Researcher: A glutamate on one of the target's loops stands out at this site, because the starting binder grips both its backbone and its side chain. The target is an ADP-ribose pyrophosphatase from Chloroflexota, and the binder is a 68-residue minibinder.

Target sequence: MSTDNTESQLDRQLLYEGKIIKVFKDTVLLSDNKRTTREIVEHASVVCVMALDEDGYIHMVKQYRYAISSELMEIPAGGIEQGESPEEAAVRELQEEIGKSPGQLIQLGGFWLTPGWSDEYMYAYLATDLTDSKLPADDDENIQVIKVPLGEILREINSGLINDAKTIATVLLGNNYLNRV

Starting binder: GPRVINLTEEELERILGERGRLTIREARYLFRNDLELYRRYIAYARENESPEFYRIILRLVEEGERRR

In silico complex, binder last:
Amino acid sequence: MSTDNTESQLDRQLLYEGKIIKVFKDTVLLSDNKRTTREIVEHASVVCVMALDEDGYIHMVKQYRYAISSELMEIPAGGIEQGESPEEAAVRELQEEIGKSPGQLIQLGGFWLTPGWSDEYMYAYLATDLTDSKLPADDDENIQVIKVPLGEILREINSGLINDAKTIATVLLGNNYLNRV
Amino acid sequence: GPRVINLTEEELERILGERGRLTIREARYLFRNDLELYRRYIAYARENESPEFYRIILRLVEEGERRR
Repeated sequence: MSTDNTESQLDRQLLYEGKIIKVFKDTVLLSDNKRTTREIVEHASVVCVMALDEDGYIHMVKQYRYAISSELMEIPAGGIEQGESPEEAAVRELQEEIGKSPGQLIQLGGFWLTPGWSDEYMYAYLATDLTDSKLPADDDENIQVIKVPLGEILREINSGLINDAKTIATVLLGNNYLNRV
Repeated sequence: GPRVINLTEEELERILGERGRLTIREARYLFRNDLELYRRYIAYARENESPEFYRIILRLVEEGERRR
């Protein structure tokens, strides 16, 4: 009896093609040869950045998230563009969202965001030695930058006041990196 | 922007009296240029700074400079 749980695509129906996502309905063959459907959202890979300044503050953004009808406290994040490395995207997103360029960029890791229905993958970075370097933001972005000490972010994660998954994961990875000798 | 970093014992005492901490760049300057004064600062920071900022200095200054 095989323990390989690979599922094979038998058919793919494009349901919607938007600016940043494609939605598909796939017919798949399961490992036991049964057929079912999977609803899949394709999204470009993304980056997020824990940006640490000279005074020990983390640069956060406040951003209204329409899908949940709420404003969230988040670390800077954005999509990787065609031909761009994850590192290049991280630098560009910092310049666009908080007007900074990193003197040092450290990869903390990467993770799937919602693999139950999307292939969106996130690369996570710690940025240090920040210098002023601004690029224009997208027209439909309204982003407020807030500087917060690392200790306060950790307390807000523990209390649930910060509840954005990529922010929680990346700040915890960054804190672990900063604590290792 | 660029600034002249020259931290004497007197300047360190003034900064700690006014701000309570050095920036990462200032701490790096001490580590590179006056290790005895750096050790005095780090002992102060261990007792007076948040645990998080103290550990940031250790990681980014001490570990960062040892890898150079």

How do they meet?

Modeller: All the structures and binding effects here are computed, and none has been checked by experiment. That glutamate is target E54, held by binder T23, I24 and R25 around the start of helix 2. Nearby, binder R21 reaches target D55, and binder R28 forms a salt bridge with target D129. The binder's helix 4 lays E52, F53, R55, I56, R59 and L60 across a surface that includes target L52, G56, L150 and Y177 through N179.

Researcher: Each step edits the best binder so far, the working design. Does the G64E variant lose or gain affinity relative to the starting one?

Modeller: Neither gain nor loss is predicted. Binder G64, in helix 4, has no lasting contact with the target, and the glutamate only grazes target Q104 and Y177. The edit is not kept.

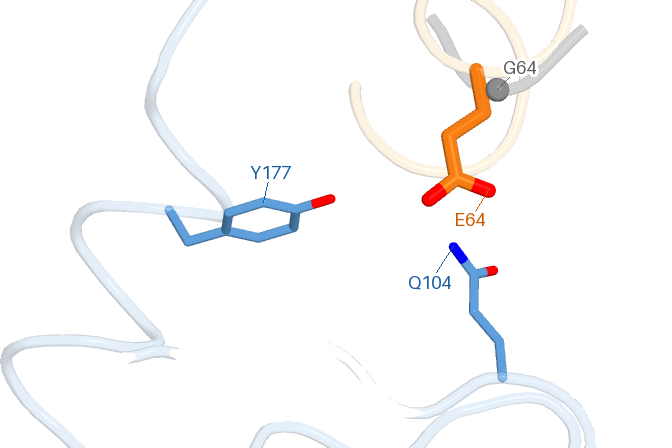
G64E near target Q104 and Y177, with the old side chain in gray, the new one in orange and target residues in blue. Throughout, dashed lines are the polar contacts of just the one model drawn; some don't hold up in repeat predictions, and the text doesn't count them.

Researcher: What's I24V+R55W likely to do to binding?

Modeller: Likely diminish it, so both edits are dropped. Binder I24 rests against target E54 and shares a backbone hydrogen bond with it, while binder R55 hydrogen bonds to the backbone and side chain of target N179. The variant has no reliable modelled placement. Valine offers less packing surface and tryptophan cannot copy arginine's flexible polar reach, but either could be responsible.

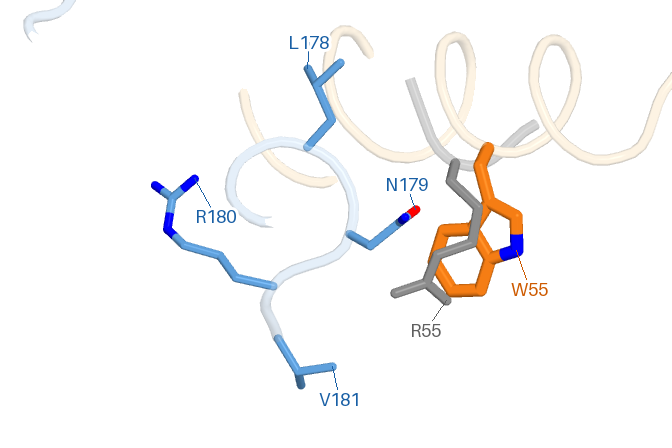
R55W beside target L178, N179, R180 and V181.

Researcher: How would you describe the impact of L60A on binding?

Modeller: Strongly negative, most likely, and L60 stays. This helix 4 leucine lies against target L178, and with alanine the predicted docking becomes uncertain. I infer that a methyl group is too short to maintain that hydrophobic contact.

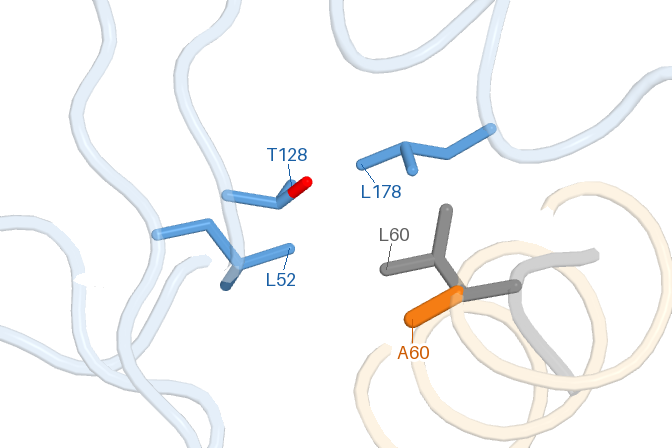
L60A with target L52, T128 and L178.

Researcher: Does E49L+E63Y lose or gain affinity relative to the working design?

Modeller: It is predicted to gain, and both edits enter the working design. Binder position 49, in a loop, makes no persistent target contact with either side chain. In helix 4, E63 only brushes target V181, whereas Y63 packs against it, and binder L60 now also meets target T128. An aromatic ring plausibly suits valine better than a carboxylate does, but the edits arrive together, so neither can take the credit alone.

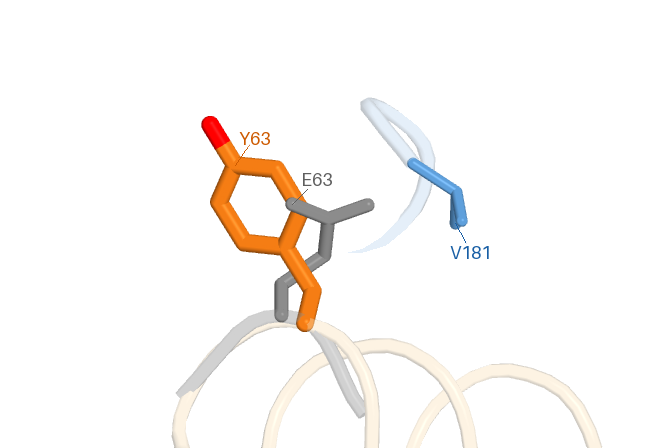
E63Y next to target V181.

Researcher: What's F53Q likely to do to binding?

Modeller: Likely diminish it sharply, so it is set aside. Binder F53, in helix 4, covers target D55 and G56, and the glutamine variant has no dependable position on the target. Glycine leaves the backbone exposed, which may suit a broad, flat ring better than a flexible amide.

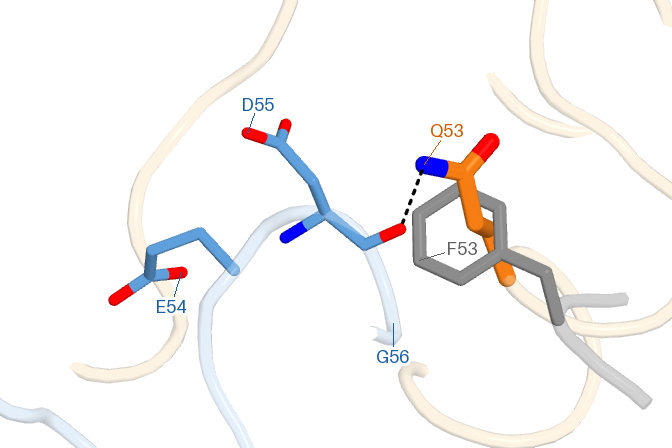
F53Q facing target E54, D55 and G56.

Researcher: How would you describe the impact of R25Q+I56V?

Modeller: Very negative for binding, most likely, and neither is kept. Binder R25 holds target E54 through a salt bridge, packing and a backbone hydrogen bond, while binder I56 sits against target L52. The new complex is too uncertain to read contacts from. Glutamine removes the positive charge and valine trims the hydrophobic side chain, and their effects cannot be separated here.

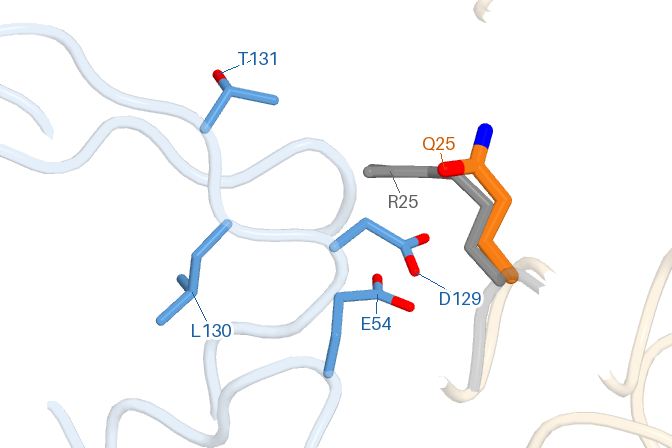
R25Q near target E54, D129, L130 and T131.

Researcher: Does the F53E+L60F variant lose or gain affinity?

Modeller: A large loss is predicted, so the working design stands. Binder F53 lies over target D55 and G56, and binder L60 against target T128 and L178, but the variant finds no convincing fit. Glutamate would put a negative charge by an acidic loop, and phenylalanine might crowd the leucine's space. Since replacing F53 alone is already costly, this says little about L60F itself.

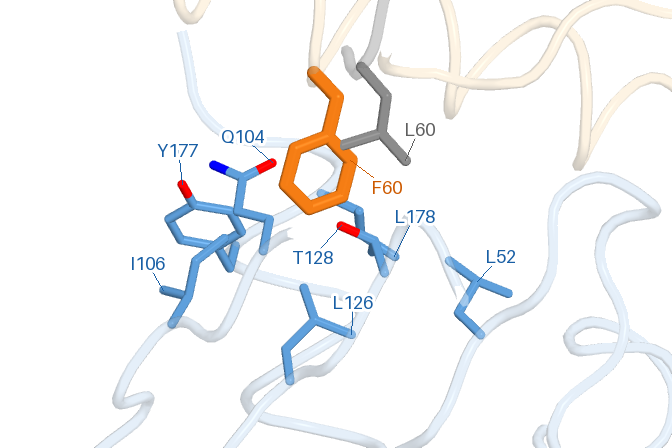
L60F among target L52, T128, Y177, L178 and their neighbours.

Researcher: What's I24T+E52M likely to do to binding?

Modeller: Likely diminish it greatly, and both are discarded. Binder I24 packs and hydrogen bonds with target E54, and binder E52 touches target G151. The variant's placement is unresolved. Threonine makes position 24 smaller and more polar, and methionine removes the charge at 52, but the pair does not reveal which matters.

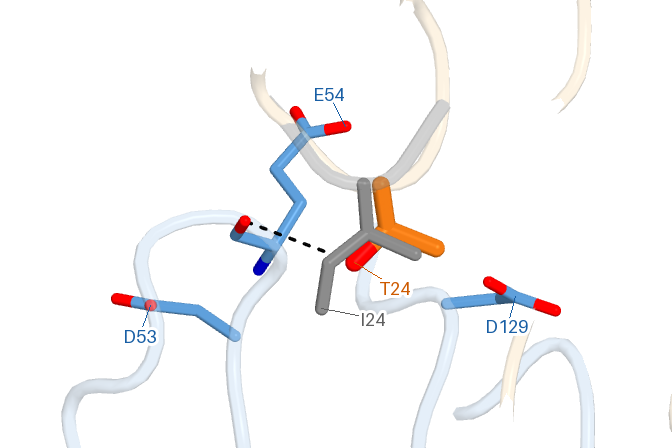
I24T beside target D53, E54 and D129.

Researcher: How would you describe the impact of R59Y on binding?

Modeller: Negative, most likely, so R59 remains. This helix 4 arginine hydrogen bonds to the side chain of target Y177 and the backbones of Y177 and R180, and packs against both and L178. Tyrosine packs against Y177, L178 and V181 without those bonds. Binder I56 gains contact with target G56 and L150, and binder L60 with target L52. At target E54, however, binder T23 loses its packing, and I24 and R25 each lose a backbone hydrogen bond. The binder seems to shift, and the added packing apparently does not repay the lost polar contacts.

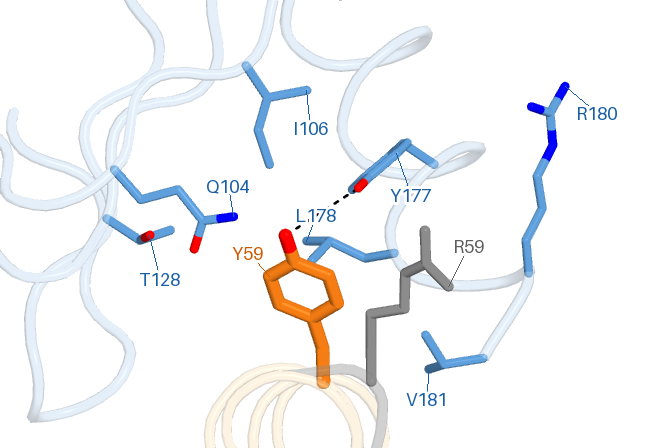
R59Y with target Y177, L178, R180, V181 and nearby residues.

Researcher: Does I56W lose or gain affinity relative to the working design?

Modeller: It is expected to lose a great deal and is not kept. Binder I56 nestles against target L52, while the tryptophan variant has no trustworthy docked arrangement. Both residues are hydrophobic, so the likelier problem is shape, with the bulky indole holding helix 4 off the surface.

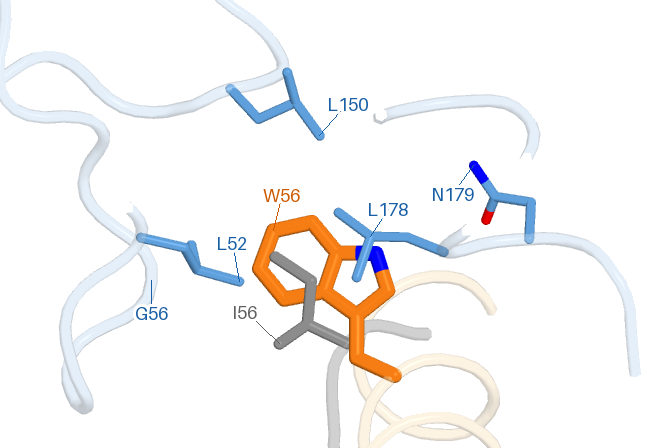
I56W surrounded by target L52, G56, L150, L178 and N179.

Researcher: What's E52L likely to do to binding?

Modeller: Likely diminish it severely, so E52 stays. The binder's glutamate lies against target G151, and with leucine the binding position is unclear. That modest contact does not explain so large an effect. Methionine here also belongs to a poorly performing variant, so the charge or polarity may matter.

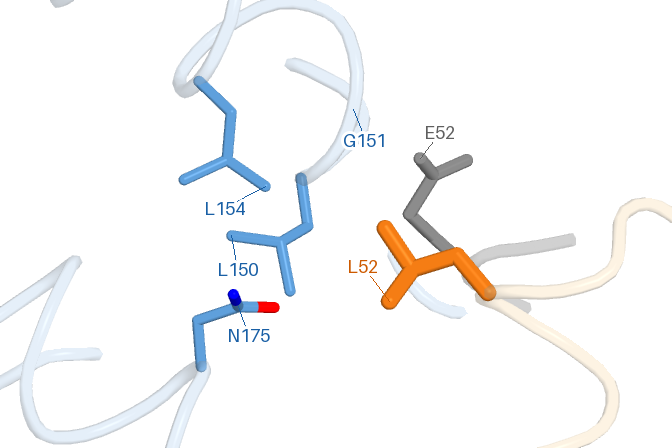
E52L near target L150, G151, L154 and N175.

Researcher: How would you describe the impact of F53G on binding?

Modeller: Heavily negative, most likely, and it is dropped. Glycine removes the whole side chain covering target D55 and G56, and no well-defined complex emerges. It may also loosen helix 4, although the glutamine result suggests that losing the ring is damaging enough.

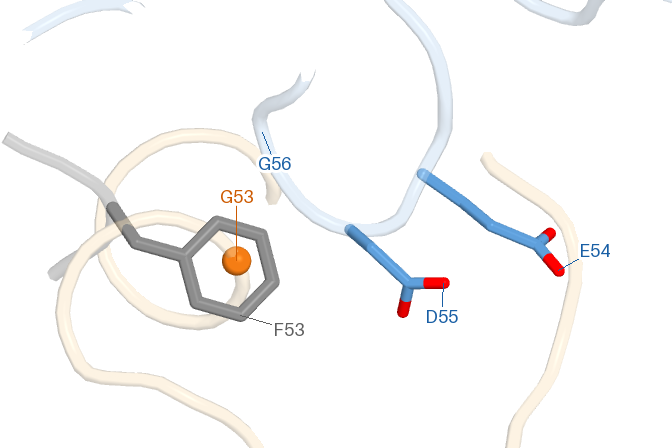
F53G opposite target E54, D55 and G56.

Researcher: Does the R21H variant lose or gain affinity?

Modeller: A gain is predicted, and H21 joins the working design. From the loop before helix 2, binder R21 hydrogen bonds to the backbone of target D55. Histidine instead bonds to the aspartate's side chain and packs against it. The compact ring may fit this spot more closely than a long, mobile arginine.

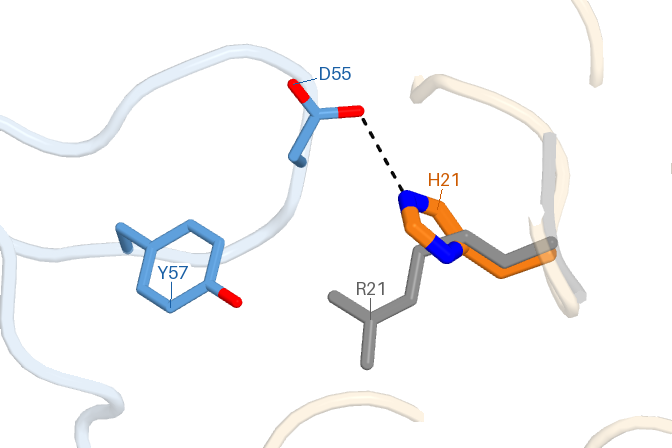
R21H beside target D55 and Y57.

Researcher: What's F53L likely to do to binding?

Modeller: Likely diminish it drastically, so F53 is retained. Leucine only skims target D55 and G56, where phenylalanine packs against them. Taken with the other replacements, this suggests that hydrophobicity alone is insufficient and that the ring's reach and flat face matter.

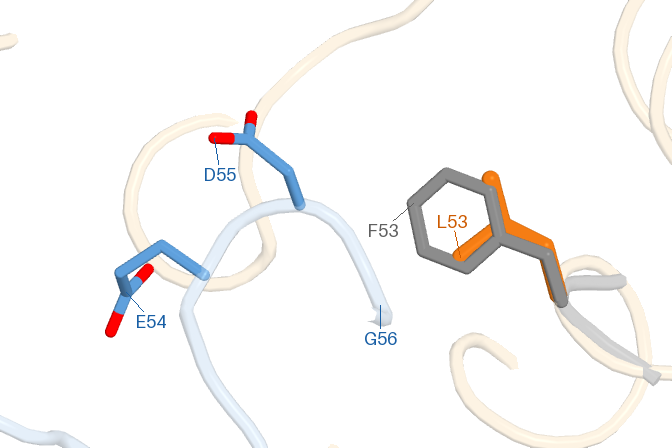
F53L facing target E54, D55 and G56.

Researcher: How would you describe the impact of T8D on binding?

Modeller: Negligible, most likely, and it is not adopted. Binder position 8 is in a loop away from the interface, where neither threonine nor aspartate keeps contact with the target.

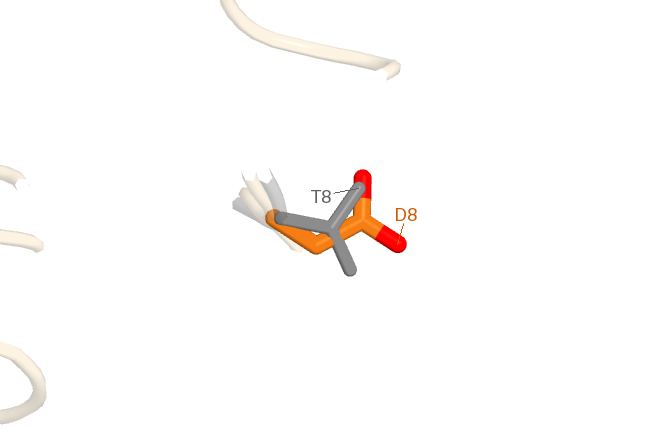
T8D, with no target residue close enough to draw.

Researcher: Does G64E lose or gain affinity relative to the present working design?

Modeller: It is predicted to gain, and it is carried forward. Glycine has no sustained target contact, and glutamate just brushes target Y177, which hardly explains the improvement. Glutamate generally favors a helix more than glycine does, but the same edit is neutral in the starting binder. Any benefit may therefore depend on the edits kept since, including neighbouring Y63, or partly reflect variation between predictions.

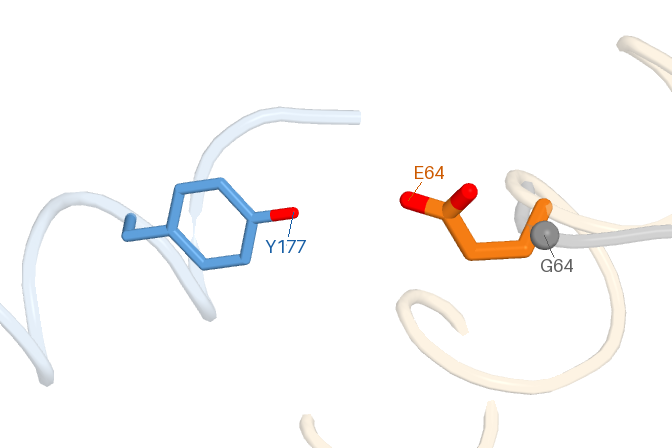
G64E near target Y177.

Researcher: With E64 in place, what's T8D likely to do to binding?

Modeller: Likely nothing, so T8 stays. Neither side chain engages the target from this binder loop, consistent with the earlier result.

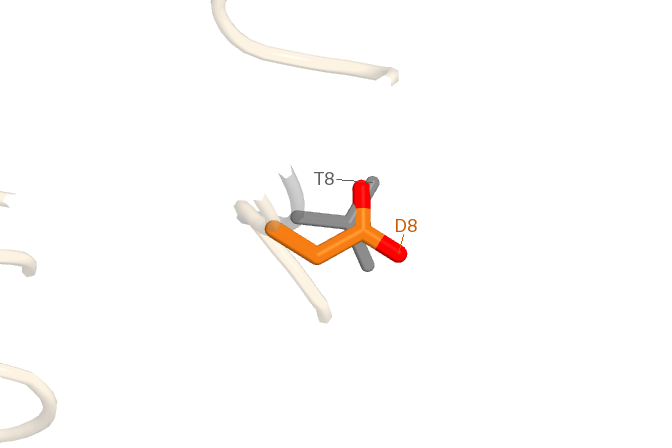
T8D in the binder carrying E64, with no target residue near enough to show.

Researcher: How would you describe the impact of L35R on binding?

Modeller: Negligible, most likely, and it is left out. Binder position 35 lies in helix 3, and neither leucine nor arginine holds a contact with the target, which may be why so different a side chain is tolerated.

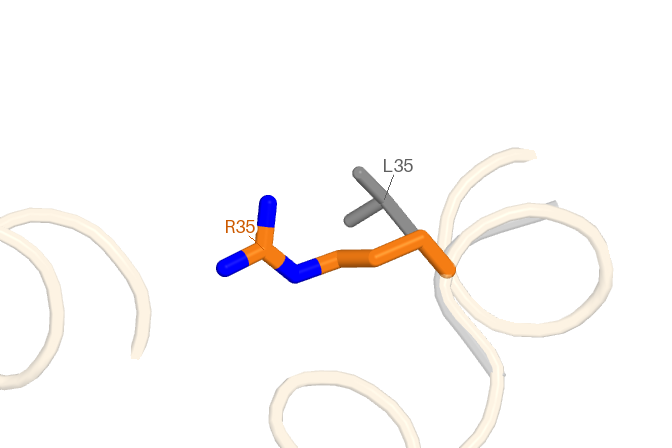
L35R, with no target residue within drawing range.

Researcher: Which design is best overall?

Modeller: The one carrying R21H+E49L+E63Y+G64E. Its predicted binding is far better than the starting binder's, and its interface is modelled with confidence.

Final binder: GPRVINLTEEELERILGERGHLTIREARYLFRNDLELYRRYIAYARENLSPEFYRIILRLVEYEERRR

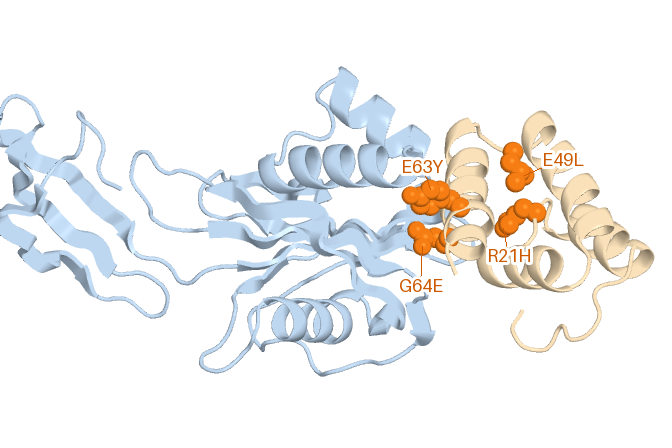
The whole final complex, with the target in pale blue, the binder in pale orange and side chains that differ from the start as orange spheres.

Researcher: What does this target want from a binder?

Modeller: The predictions favor a polar grip on its acidic loops. Histidine at binder position 21 suits target D55, positions 23 to 25 hold target E54, and arginines at 25 and 28 pair with target E54 and D129. T23 and R28 are never varied, and I24, R25 and R55 change only in pairs, so their individual importance is less certain.

Along helix 4, the predictions favor closely fitted hydrophobic side chains: phenylalanine at 53 over target D55 and G56, isoleucine at 56 against target L52, and leucine at 60 against target L178. Around these, they favor keeping glutamate at 52 and arginines at 55 and 59, which hydrogen bond to the target's C-terminal stretch. Tyrosine at 63 against target V181, introduced together with L49, and glutamate at 64 are more tentative preferences. They argue against removing the ring at 53, adding bulk at 56, cutting 60 back to alanine, making 52 hydrophobic, or trading R59's hydrogen bonds for aromatic packing.